The target is a bacterial VapC family toxin from a type II toxin-antitoxin system.

Target sequence: MALALDEEVPAEIVRLFERITDEGATVPSIWRYEVANVLLLPVRRQRIDVESFQAGLADLERLPVAVDGSSSDRAWDEGASIARRHGLTVYDAAYLELAIRLALPLATLDRKLAQAARAEGVEVIGG

Starting minibinder: MSEEYEEEHYSFVSVLLEMREEAKRRGRSRKARVVLRLDEEDWEELHEIAIELWESLAEGGEPVSRAEFVRAFLEALERR

All structures and binding effects here are computed predictions, not measurements.

What happens when the binder takes the mutations D42E and H47A? Its Asp42 grazes the target's first residues, while His47 rests against target Val38, Leu39 and Pro42.

Result: The variant ranks worse than the start. Glu42 reaches target Leu109, but Ala47 only brushes Val38. Uncovering that hydrophobic patch may cost more than the new contact repays.

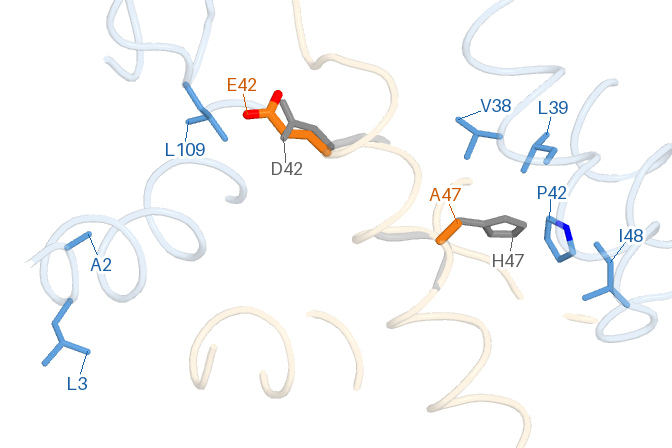
H47A and D42E near target Val38, Leu39, Pro42 and Leu109, with old side chains gray, new ones orange and target residues blue. In every panel, a dashed line is a polar contact in that particular model; some don't hold up in repeat predictions, and the text doesn't count them.

How about R33I with E78K? Binder Arg33 lies against target Gly24 and hydrogen-bonds to Ala25's backbone; Glu78 skims target Pro10 and Val14.

Result: Computed binding goes down. Ile33 meets target Glu23 instead, Lys78 stays peripheral, and binder Lys31 leaves target Arg19. Neither mutation can be blamed alone.

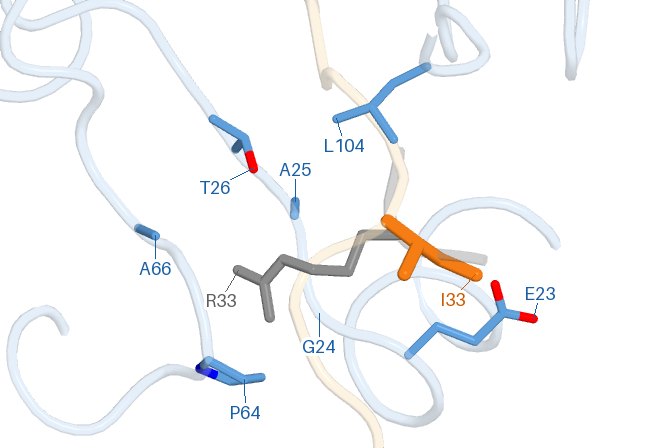
R33I beside target Glu23, Gly24 and Ala25.

What do two loop prolines, K31P and R33P, do? Binder Lys31 leans on target Arg19, and Arg33 on target Gly24 and Ala25.

Result: A predicted loss. Pro33 fits against target Gly24, Ala25 and Leu104, but Pro31 hardly reaches the target. Two prolines so close together may overconstrain the loop.

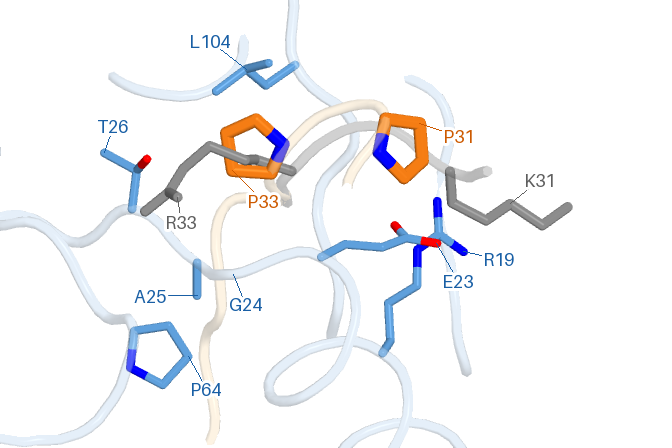
K31P and R33P near target Arg19, Gly24 and Leu104.

Where do H9N and L77T lead? Binder His9 brushes target Ser52, and Leu77 contacts target Ile13.

Result: This is a poorer predicted binder. Asn9 remains marginal, while Thr77 shifts to target Val9 and Val14. A polar hydroxyl may suit these greasy neighbors poorly.

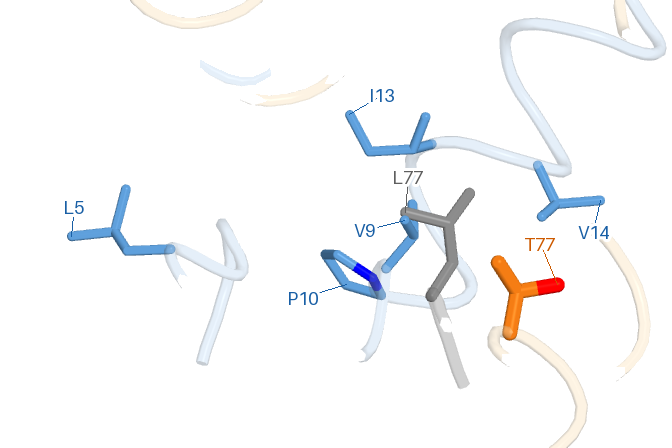
L77T among target Val9, Ile13 and Val14.

What follows from R20Q and R79F? Binder Arg20 touches target Thr21 and Pro64 and hydrogen-bonds to the backbone of Thr21 and Asp22. Arg79 has no lasting target contact.

Result: The ranking is about the same, so the start remains the running best. Gln20 keeps the packing without the hydrogen bonds, suggesting they are dispensable, and Phe79 finds no partner.

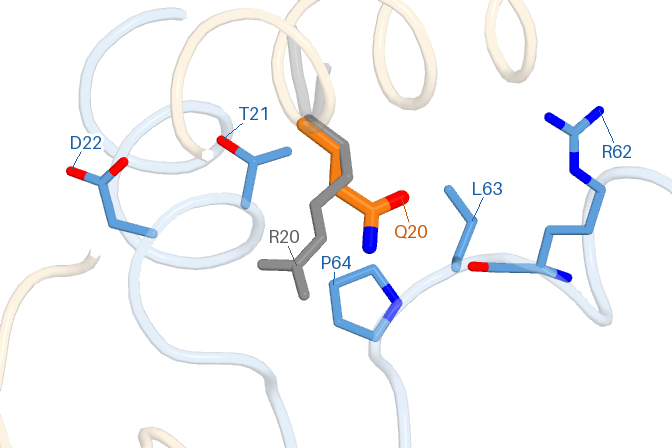
R20Q beside target Thr21, Asp22 and Pro64.

What if R20H accompanies R33P? Both binder arginines hydrogen-bond to the target backbone, Arg20 at Thr21 and Asp22, Arg33 at Ala25.

Result: Computed binding goes up, making this the running best. His20 keeps the bond to target Thr21, Pro33 settles against target Gly24 and Leu104, and binder Glu21 gains a salt bridge to target Arg62. A single proline may steady the loop, though its earlier showing with K31P suggests that the accompanying mutation matters.

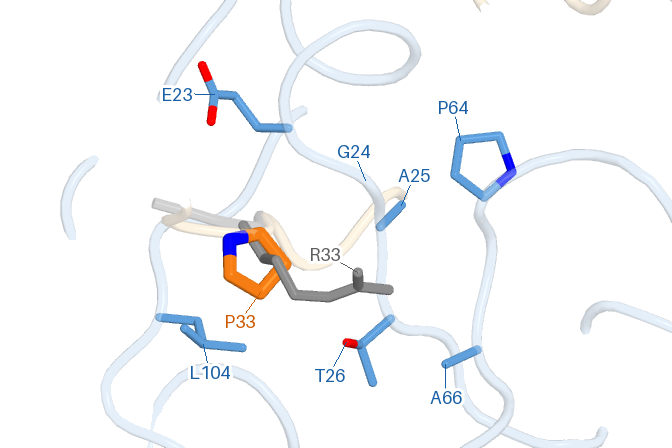
R33P near target Gly24, Ala25 and Leu104.

How does the loop respond to R30G and A32N? Binder Arg30 scarcely meets target Glu23, and Ala32's backbone hydrogen-bonds to target Arg19.

Result: A predicted gain, and both mutations are carried forward. Gly30's backbone bonds to target Asp22 and Glu23, while Asn32's keeps Arg19 and adds Glu23. Glycine's flexibility may let the main chain approach more closely.

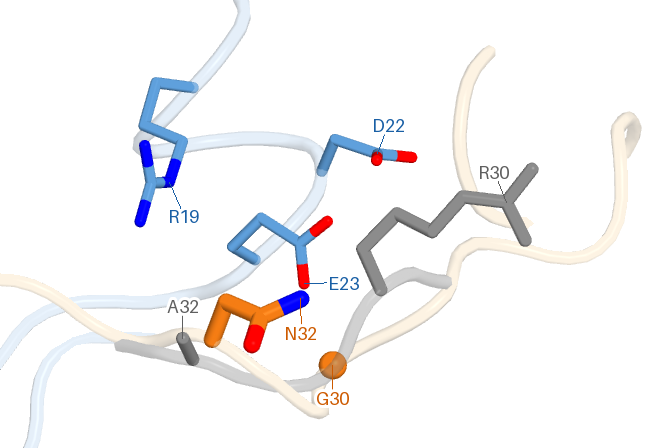
R30G and A32N beside target Arg19, Asp22 and Glu23.

What comes of N32R and E78R? Binder Asn32 holds those backbone bonds to target Arg19 and Glu23, while Glu78 grazes target Pro10 and Val14.

Result: The pair is predicted to weaken binding. Arg32 turns toward target Ala103 and Pro105, giving up both bonds. That seems the likelier cause, since Arg78's contacts hardly change.

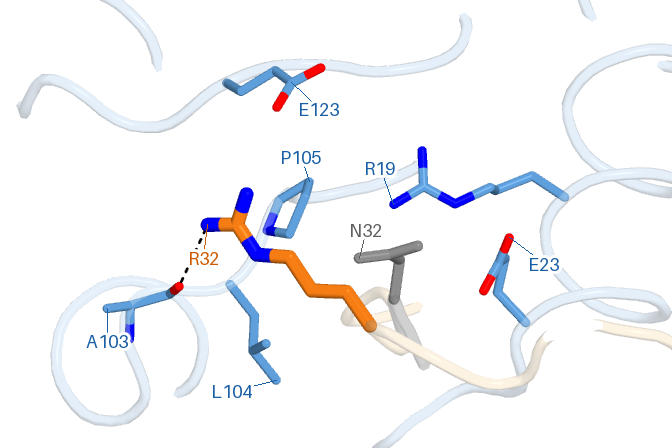
N32R with target Arg19, Glu23, Ala103 and Pro105.

What about F12R, H20R and E55D together? In the running best, Phe12 has no persistent target contact, His20 bonds to target Thr21, and Glu55 pairs with target Arg47.

Result: The variant ranks far worse. It cannot be placed reliably on the target, so no contacts are available to explain the drop.

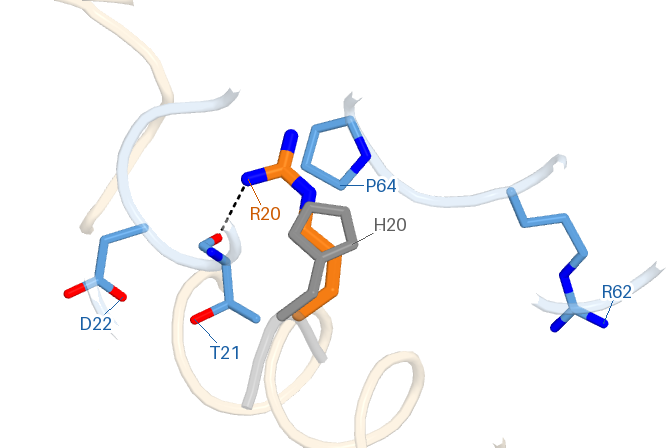
H20R with target Thr21, Asp22, Arg62 and Pro64.

How do V13P, K31N and L77V fare? Binder Val13 touches target Leu39, Asp59 and Leu60; Lys31's backbone bonds to target Glu23; Leu77 meets target Ile13.

Result: This better predicted binder becomes the running best. Pro13 nestles against target Leu39, Gly56 and Leu60, and binder His9 gains a hydrogen bond to target Ser52, while Asn31 and Val77 make only glancing contact. Proline may suit this spot near the start of its helix, but its contribution is not isolated.

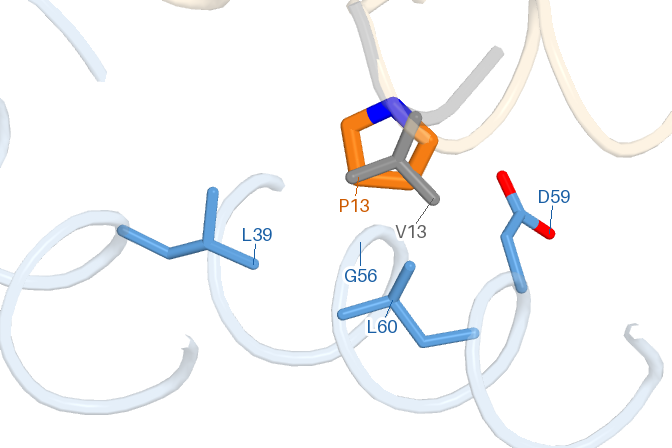
V13P among target Leu39, Gly56, Asp59 and Leu60.

What is the effect of R37G with H47N? Binder Arg37 forms salt bridges to target Glu34 and Asp92 and lies against Tyr95 and Leu113. His47 covers target Leu39 and Pro42.

Result: Computed binding is essentially unchanged, and the running best stands. Gly37 keeps only a backbone bond to target Ala107, and Asn47 retains target Leu39. The contacts do not explain why losing two salt bridges costs so little.

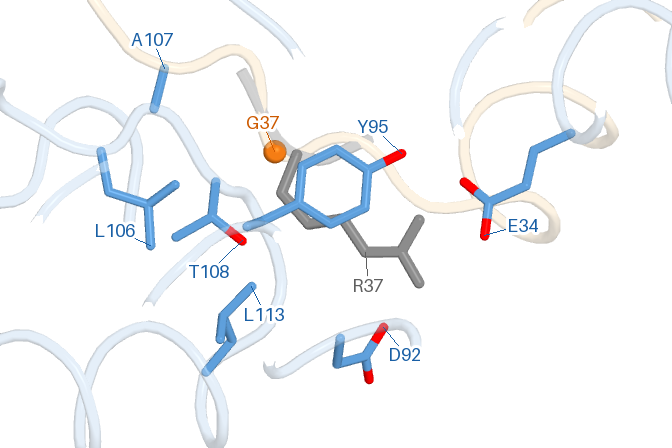
R37G near target Glu34, Asp92, Tyr95 and Ala107.

And R37E, E48P and E78Q? Binder Arg37 pairs with target Glu34 and Asp92, Glu48 pairs with target Arg47, and Glu78 now rests on target Pro10.

Result: A large predicted loss, despite new hydrogen bonds from Gln78. Glu37 sits near target Asp92 and Asp110, where like charges probably repel. Pro48 loses the salt bridge and may also distort its helix.

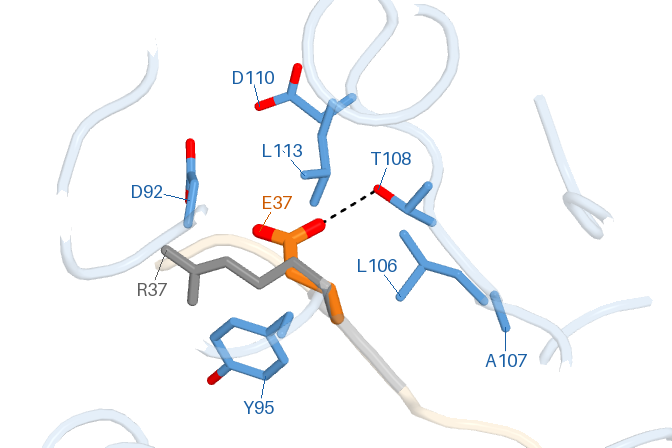
R37E near target Asp92, Tyr95 and Asp110.

What do M19T and E21D bring? Binder Met19 spans target Phe17, Glu18 and Thr21, while Glu21 bridges to target Arg62.

Result: Computed binding goes down sharply. Thr19 reaches only target Thr21, and Asp21 loses the salt bridge despite keeping its charge. Side-chain length probably matters at one or both positions.

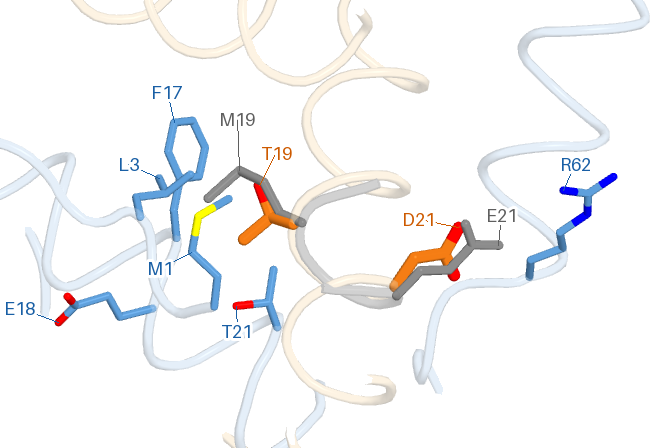
M19T and E21D with target Phe17, Glu18, Thr21 and Arg62.

How does the combination P13N, H20Y and R37A compare? Binder Pro13 contacts target Leu39, Gly56 and Leu60, His20 bonds to target Thr21, and Arg37 holds its two salt bridges.

Result: It ranks worse. Asn13 bonds to target Gly56 but leaves Leu39, Tyr20 trades its hydrogen bond for contact with target Leu63, and Ala37 loses both bridges. Earlier variants tolerate similar losses at binder positions 20 and 37, so suspicion falls tentatively on Asn13.

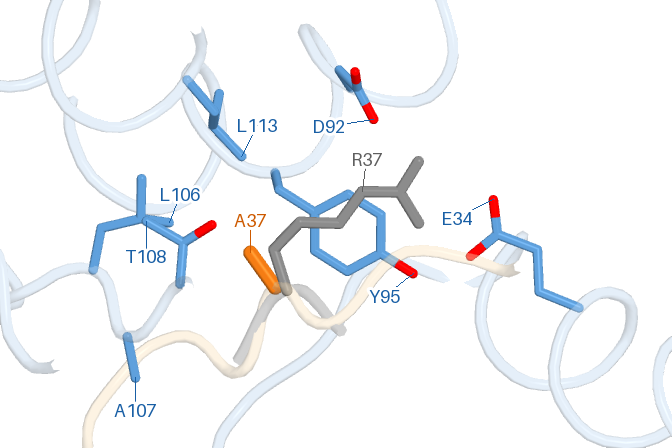
R37A near target Glu34, Asp92, Tyr95 and Leu106.

What happens with S14M and H47F? Binder Ser14 skims target Asp59, and His47 sits against target Leu39 and Pro42.

Result: These mutations are predicted to weaken binding. Met14 stays marginal, Phe47 exchanges target Pro42 for Val38, and binder Pro13 and Trp43 lose target Leu39 and Leu60, respectively. The larger ring may disturb neighboring packing.

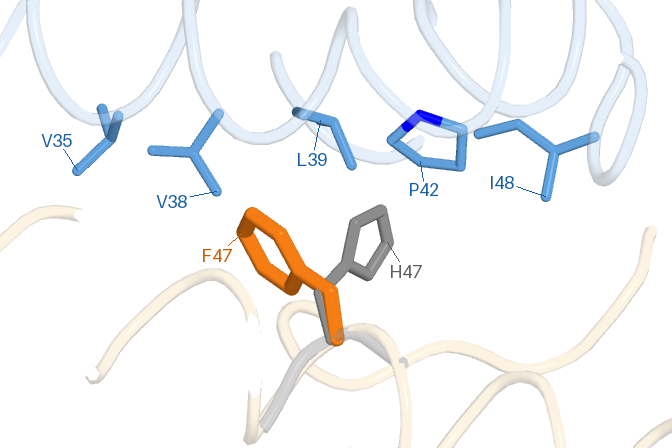
H47F beside target Val38, Leu39 and Pro42.

Where do H47R and E78W leave the design? Binder His47 touches target Leu39 and Pro42, and Glu78 touches target Pro10.

Result: It is a far poorer predicted binder. Trp78 adds target Glu8, but the binder's new Arg47 keeps only target Pro42, and its Ile51 loses target Pro42 and Ile48. A long, charged side chain may unsettle this hydrophobic patch, though Trp78 could share the blame.

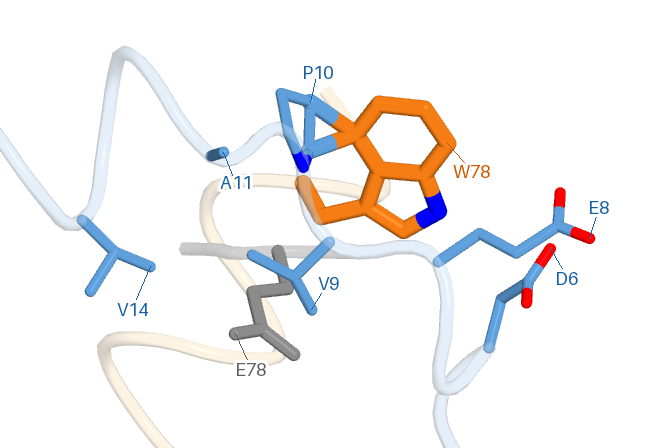
E78W near target Glu8 and Pro10.

The overall best carries V13P, R20H, R30G, K31N, A32N, R33P and L77V. It ranks far better than the start, with a confidently predicted interface.

Final sequence: MSEEYEEEHYSFPSVLLEMHEEAKRRGRSGNNPVVLRLDEEDWEELHEIAIELWESLAEGGEPVSRAEFVRAFLEAVERR

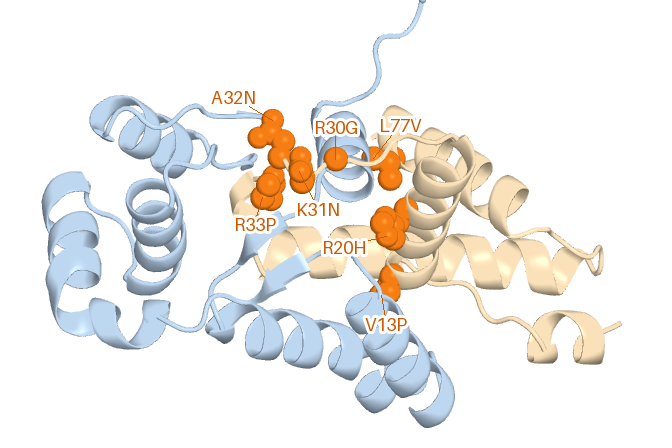
The final complex, with the target pale blue, the binder pale orange and side chains that differ from the start as orange spheres.

What, then, does this target want? The predictions favor a short binder strand, Val34 to Leu36, that pairs with the target backbone and sets Val35 among target Tyr95, Leu98 and Leu106. Hydrophobic binder residues Leu16, Leu17, Trp43 and Leu46 cover the target's helices. None of these is mutated, so their importance is inferred from contacts alone.

Around that core, the predictions favor a binder with proline at 13, a long nonpolar Met19, His20 against target Thr21, and Glu21 reaching target Arg62. They also favor a loop with Gly30, Asn32 and Pro33 hugging target residues 22 to 24, and a modestly sized residue at binder position 47, such as histidine or asparagine. Binder Glu48 and Glu55 complement target Arg47.

Because the mutations come in groups, the cautions are tentative. The predictions favor avoiding negative charge at binder position 37, proline at 31 or 48, shorter side chains at 19 and 21, and very small or bulky ones at 47.